Biochemist: What is the starting design, and how does it sit on the target, a DUF1579 family protein from Ideonella sp.?

Target: MRPIALAALLYAVATTALAANAPEPGLYRPVELQAGVWDAEIQFFDPATGQANGGAKGVQTNVLLGDGHWVTNDLVVHGPAGAAAKPAFQGHGVWGWDPVAKQYVDTWVDTNDGAVRTDFGHWNAETRTMFWTALQPDGQGHSVNYRMTEAYDSDTQRTLTFYQVALQSGRLVKLAEMHFTRRAR

Starting nanobody: QVQLVESGGGSVQAGGSLRLSCAASGYTSSIYRMAWFRQAPGKGDERVAVIETSGGSTNYADSVKGRFTISQDNAKNTVYLQMNSLKPEDTALYYCASSIHKLFAGIFSNWGQGTQVTVSS

Structural biologist: Every structure and binding outcome here is computed, and none is measured. Numbering is sequential along each chain, without an antibody scheme. The binder leads with CDR3: Leu103, Phe104 and Ile107 meet a hydrophobic surface including target Phe44, Phe89, Tyr146 and Phe162. Its framework rests against target Pro80.

Biochemist: If the binder acquires p.Ser29Asn and p.Ala105Lys, which way does binding move?

Structural biologist: Downward, the prediction says. In CDR1, position 29 loses its slight contact with target Asp46. In CDR3, Lys105 gains a backbone hydrogen bond to target Asn112, but binder His101 and Phe104 lose target Gln164 and Leu175, respectively. Neither substitution can be blamed alone.

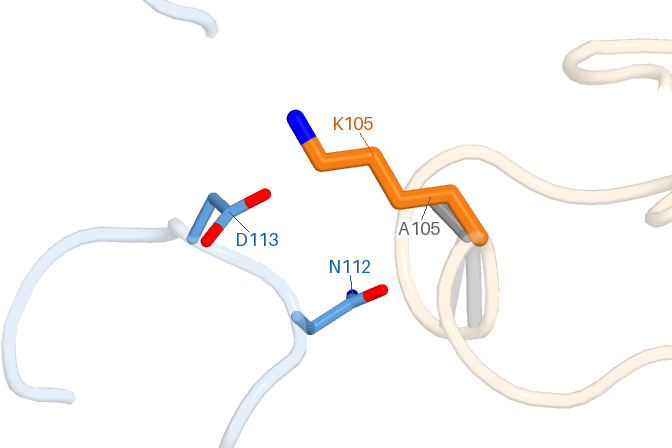
The p.Ala105Lys site with target Asn112 and Asp113, showing the old side chain gray, the new orange and target residues blue. The close-ups each come from a single predicted structure, whose polar contacts are dashed; only those that persist from model to model count as bonds in the text.

Biochemist: Are p.Ser30Val and p.Asn110Asp likely to hurt the interaction?

Structural biologist: Yes, they are predicted to. Val30 gives up CDR1's glancing contacts around target Asp46, while Asp110 still only brushes target Asn53 and Gly54. New hydrogen bonds form elsewhere, but binder Ile100 leaves target Phe44.

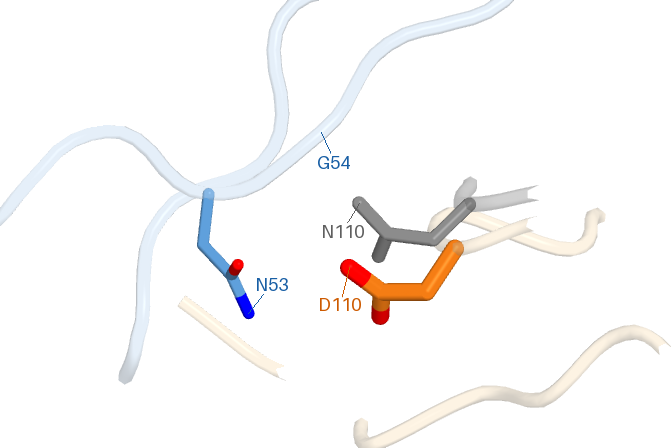
The p.Asn110Asp site with target Asn53 and Gly54.

Biochemist: Would p.Leu103Asp with p.Gly106Ser compromise the binder's hold?

Structural biologist: Yes, severely in the prediction, and no reliable pose emerges. Leu103 normally lies against target Tyr146 and Phe162, where burying a carboxylate is plausibly costly, though this pair alone cannot establish that.

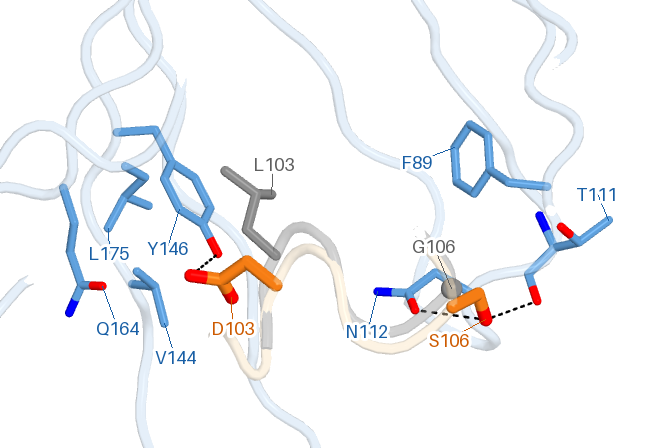
The p.Leu103Asp and p.Gly106Ser sites with target Phe89, Asn112 and Tyr146.

Biochemist: Say p.Gly106Ser goes in alone. Gain, loss, or no real change?

Structural biologist: No real change is predicted, although serine adds packing against target Phe89 and hydrogen bonds to target Thr111 and Asn112. That implicates Asp103 in the previous loss. The starting design remains the incumbent.

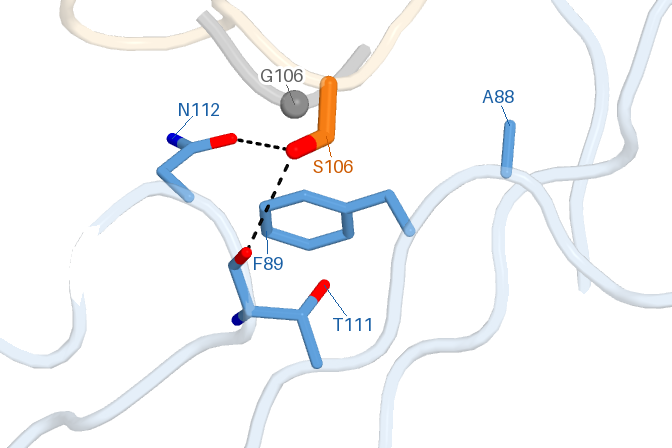
The p.Gly106Ser site with target Phe89, Thr111 and Asn112.

Biochemist: If the incumbent acquires p.Ser109Gly and p.Asn110His, where does binding go?

Structural biologist: Upward, by prediction, and both carry forward. Gly109 sheds serine's packing but keeps the backbone hydrogen bond to target Gly55. His110 packs against and hydrogen-bonds to target Asn53 and Gly54, which asparagine only grazes. The ring may fit that strand better, but the credit belongs to the pair.

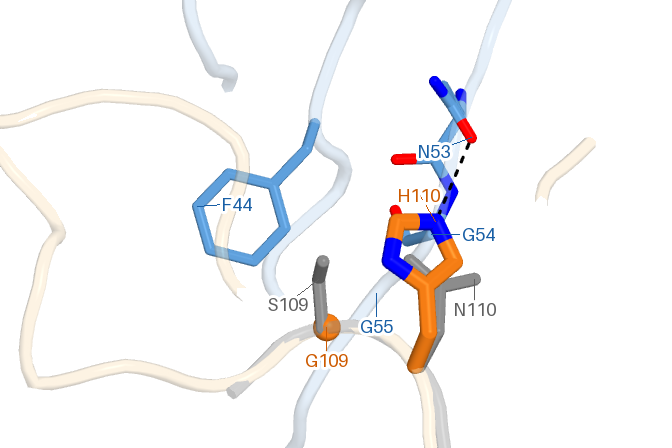
The p.Ser109Gly and p.Asn110His sites with target Asn53, Gly54 and Gly55.

Biochemist: Should I expect p.Tyr27Lys and p.Ala105Asp to hurt?

Structural biologist: Yes, the predicted loss is large, with no dependable pose. In the incumbent, Tyr27 hydrogen-bonds to target Gln51 and Ala105 sits beside target Asn112. Either new charge could be responsible.

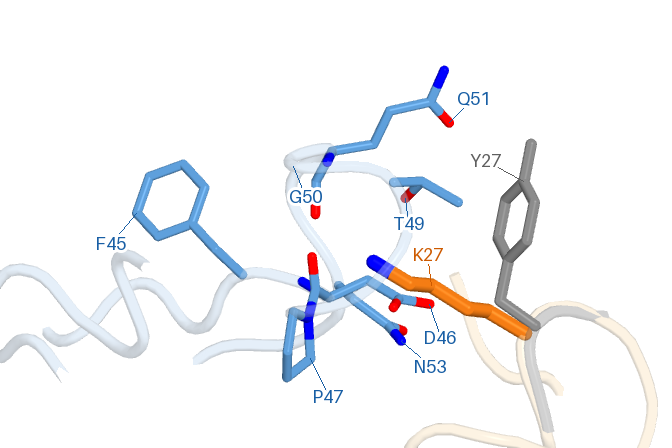
The p.Tyr27Lys variant overlaid on the earlier design's pose, with target Asp46, Thr49 and Gln51.

Biochemist: Would p.Ala105Leu loosen the hold?

Structural biologist: Yes, the modelled hold weakens. Leucine makes fuller contact with target Asn112, but binder Ile100 loses target Phe44 and binder Phe104 loses target Leu175. I infer that extra bulk here displaces the loop.

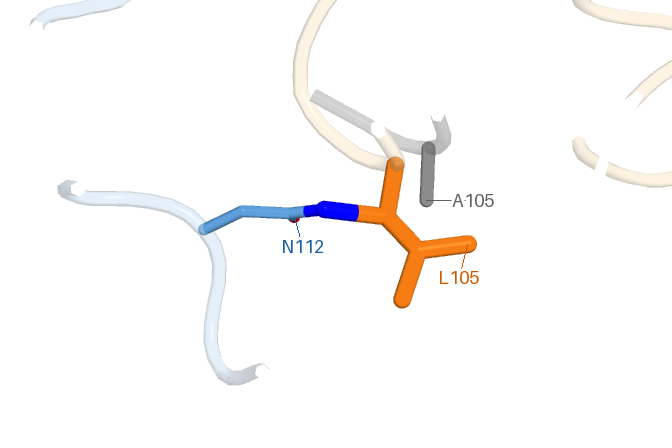
The p.Ala105Leu site with target Asn112.

Biochemist: Say the binder carries p.His101Tyr. Gain, loss, or neither?

Structural biologist: A predicted loss. Tyrosine reaches target Phe44 and Pro47 and bonds to the target backbone at Phe45 and Leu175. It gives up histidine's packing with target Tyr146 and hydrogen bond to target Gln164. The contacts alone do not explain why that exchange is unfavorable.

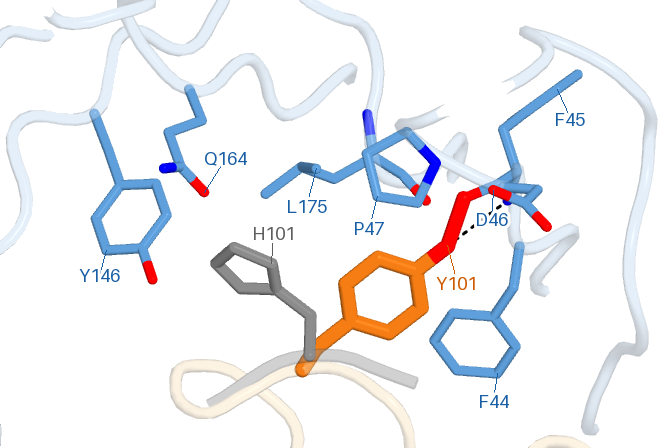
The p.His101Tyr site with target Phe44, Pro47, Tyr146 and Gln164.

Biochemist: With p.Ser30Tyr and p.Phe104Tyr, which direction does binding take?

Structural biologist: Sharply downward in the prediction. Tyr30 picks up target Pro47, while position 104 loses target Phe44, Leu175 and Ala176, keeping only Phe162 and Met178. The added hydroxyl may suit that nonpolar pocket poorly, although its effect is not isolated.

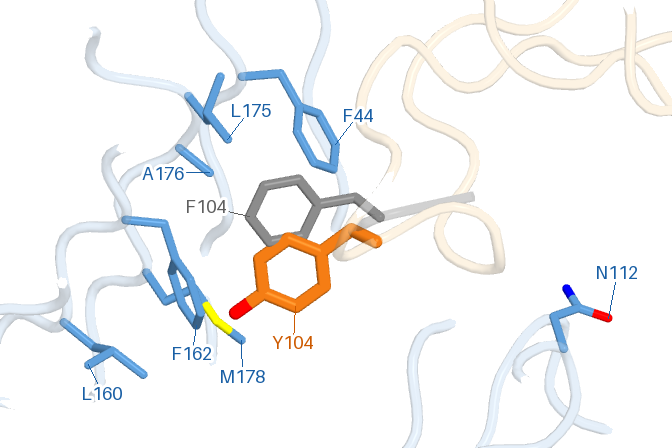
The p.Phe104Tyr site with target Phe44, Phe162, Leu175 and Met178.

Biochemist: Is p.Lys102Arg with p.His110Tyr likely to do harm?

Structural biologist: Yes, predicted binding falls greatly. Arg102 engages target Asn112 and Asp138 more closely than lysine does. Tyr110 retains most of histidine's contacts but loses the hydrogen bond to target Gly54, and binder Ile107 leaves target Ile42. These modest changes hardly explain so large a drop.

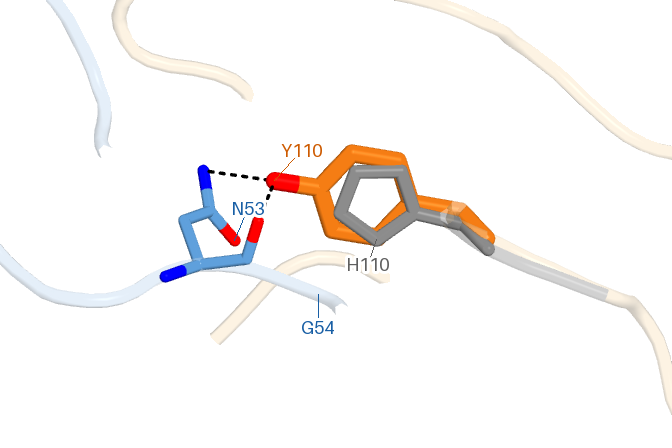
The p.His110Tyr site with target Asn53 and Gly54.

Biochemist: Would p.Ile100Tyr and p.Gly106Ala compromise the hold?

Structural biologist: Yes, a weaker hold is expected. Tyr100 meets the same target residues as isoleucine, Phe44 and Asn53, while Ala106 settles against target Phe89 and Asn112. However, binder Ile107 loses target Ile42, and binder His110 loses its bond to the target Asn53 backbone. The larger side chains may nudge their neighbors.

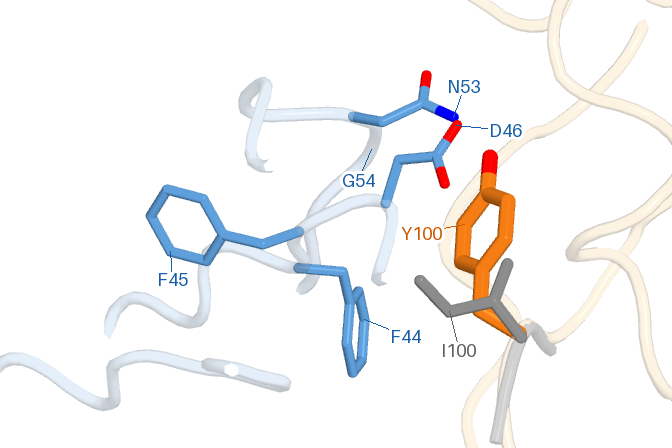
The p.Ile100Tyr site with target Phe44 and Asn53.

Biochemist: Suppose p.Phe108Tyr goes in. Gain, loss, or no real change?

Structural biologist: A predicted gain, so Tyr108 joins the incumbent. Either ring only skims target Gly55 and Ala56, so the contacts leave this improvement unexplained.

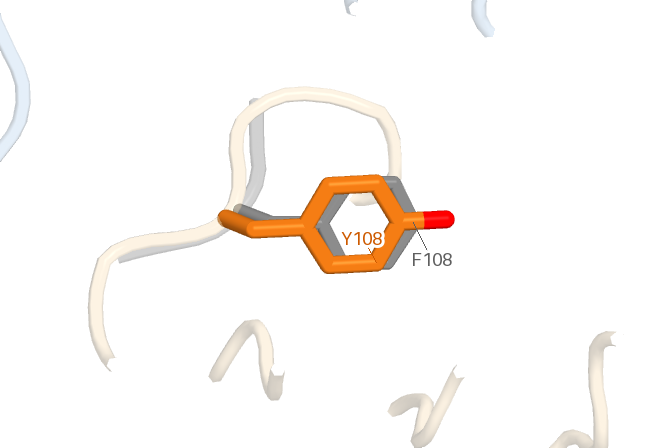
The p.Phe108Tyr site, with no target residue near enough to draw.

Biochemist: If that incumbent acquires p.Ile107Leu and p.His110Asn, which way does binding move?

Structural biologist: Probably nowhere; the prediction stays about flat, and neither is kept. Leu107 retains target Phe44, Val77 and Phe89 but misses Ile42. Asn110 keeps only a hydrogen bond to target Asn53. New packing by binder Ile100 and His101 may compensate.

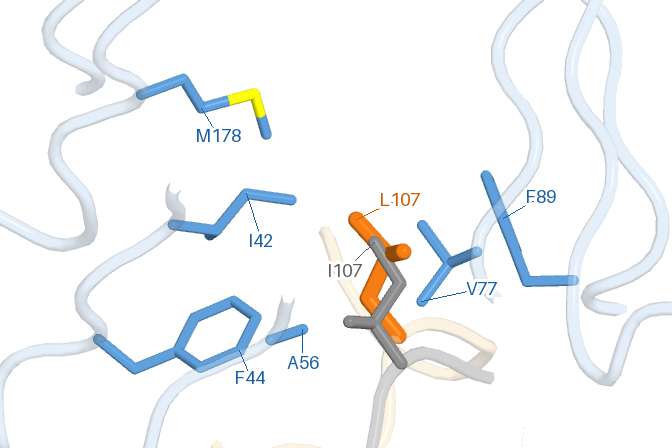
The p.Ile107Leu site with target Ile42, Phe44, Val77 and Phe89.

Biochemist: Are p.Leu103Val and p.Gly106Ser likely to hurt?

Structural biologist: No, they are predicted to help, and both carry forward. Val103 preserves packing with target Tyr146 and Phe162 and adds a backbone hydrogen bond to target Asn112. Ser106 adds contact with target Phe89 and a bond to the target Thr111 backbone. Serine alone is neutral in the starting design, so the gain may reflect valine or the combination.

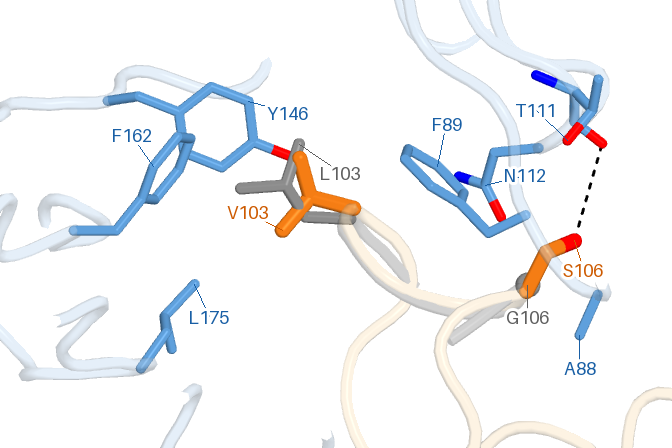
The p.Leu103Val and p.Gly106Ser sites with target Phe89, Thr111, Asn112, Tyr146 and Phe162.

Biochemist: Would p.Ile107Ala with p.Gly109Asn weaken the hold?

Structural biologist: Yes, greatly, as modelled. Ala107 keeps target Phe89 but loses Ile42, Phe44 and Val77. Asn109 contacts target Phe44 and Asn53 but forfeits the backbone pairing with target Gly55. Both the vacated hydrophobic space and the lost pairing could contribute.

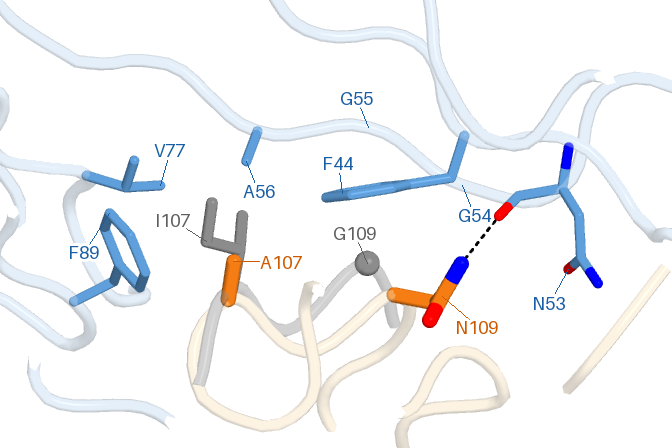
The p.Ile107Ala and p.Gly109Asn sites with target Phe44, Gly55, Val77 and Phe89.

Biochemist: Say the binder takes p.Val103Arg and p.Phe104Tyr. Gain, loss, or neither?

Structural biologist: A large predicted loss, without a trustworthy pose. Both original side chains lie against target Phe162, and that hydrophobic patch probably accommodates added charge and polarity badly.

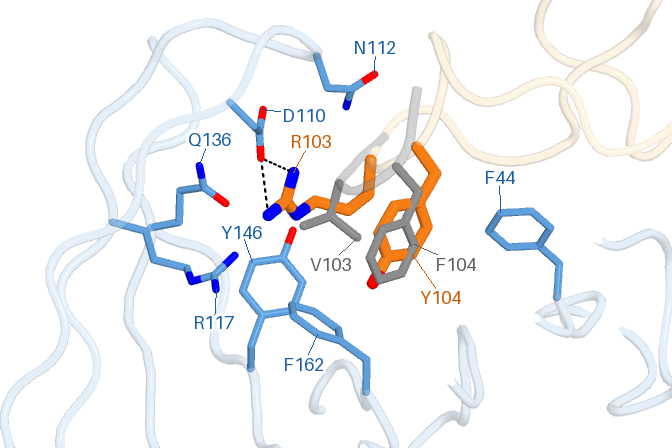
The p.Val103Arg and p.Phe104Tyr sites with target Phe44, Tyr146 and Phe162.

Biochemist: With p.Val103Arg and p.Ala105Leu, where does binding go?

Structural biologist: Steeply downward, by prediction. Arg103 leaves target Tyr146 and Phe162 for Asp113, while Leu105 trades its bond to target Asn112 for contact with Phe162 and Leu175. Binder Phe104 loses target Phe44, Ala176 and Met178, suggesting that the loop rearranges.

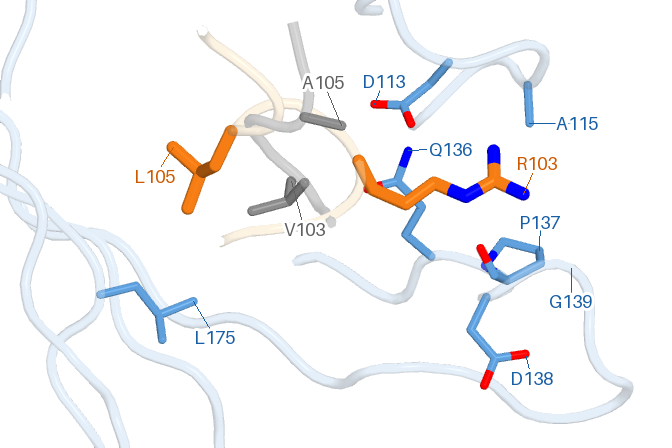
The p.Val103Arg and p.Ala105Leu sites with target Asp113, Asp138 and Leu175.

Biochemist: Which design is best overall?

Structural biologist: The incumbent with p.Leu103Val, p.Gly106Ser, p.Phe108Tyr, p.Ser109Gly and p.Asn110His. Its predicted binding is far better than the starting design's, and its interface is confidently modelled.

Final sequence: QVQLVESGGGSVQAGGSLRLSCAASGYTSSIYRMAWFRQAPGKGDERVAVIETSGGSTNYADSVKGRFTISQDNAKNTVYLQMNSLKPEDTALYYCASSIHKVFASIYGHWGQGTQVTVSS

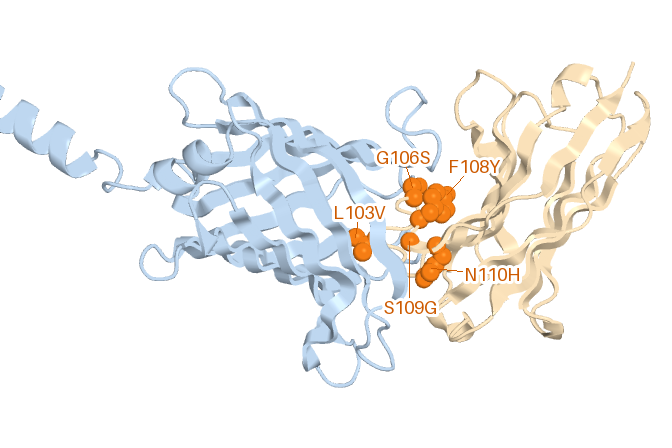
The whole final complex, with the target pale blue, the binder pale orange and side chains that differ from the start as orange spheres.

Biochemist: What does this target want from a binder?

Structural biologist: The predictions favor a hydrophobic CDR3 core: valine at 103 against target Tyr146 and Phe162, phenylalanine at 104 among target Phe44, Phe162 and Met178, and isoleucine or perhaps leucine at 107 against target Val77 and Phe89.

Around that core, they favor a small alanine at 105 and serine at 106 alongside Val103, with the loop backbone hydrogen-bonding to target Asn112. Binder Gly109 and His110 together suit the target strand from Asn53 to Gly55, and tyrosine is preferred at 108 for unclear reasons.

They disfavor tyrosine at 101 and bulk at 105. On the less certain evidence of paired substitutions, they also disfavor charge at 103, a hydroxyl at 104 and a truncated side chain at 107. Extra local contacts often accompany weaker predicted binding when the core's packing slips.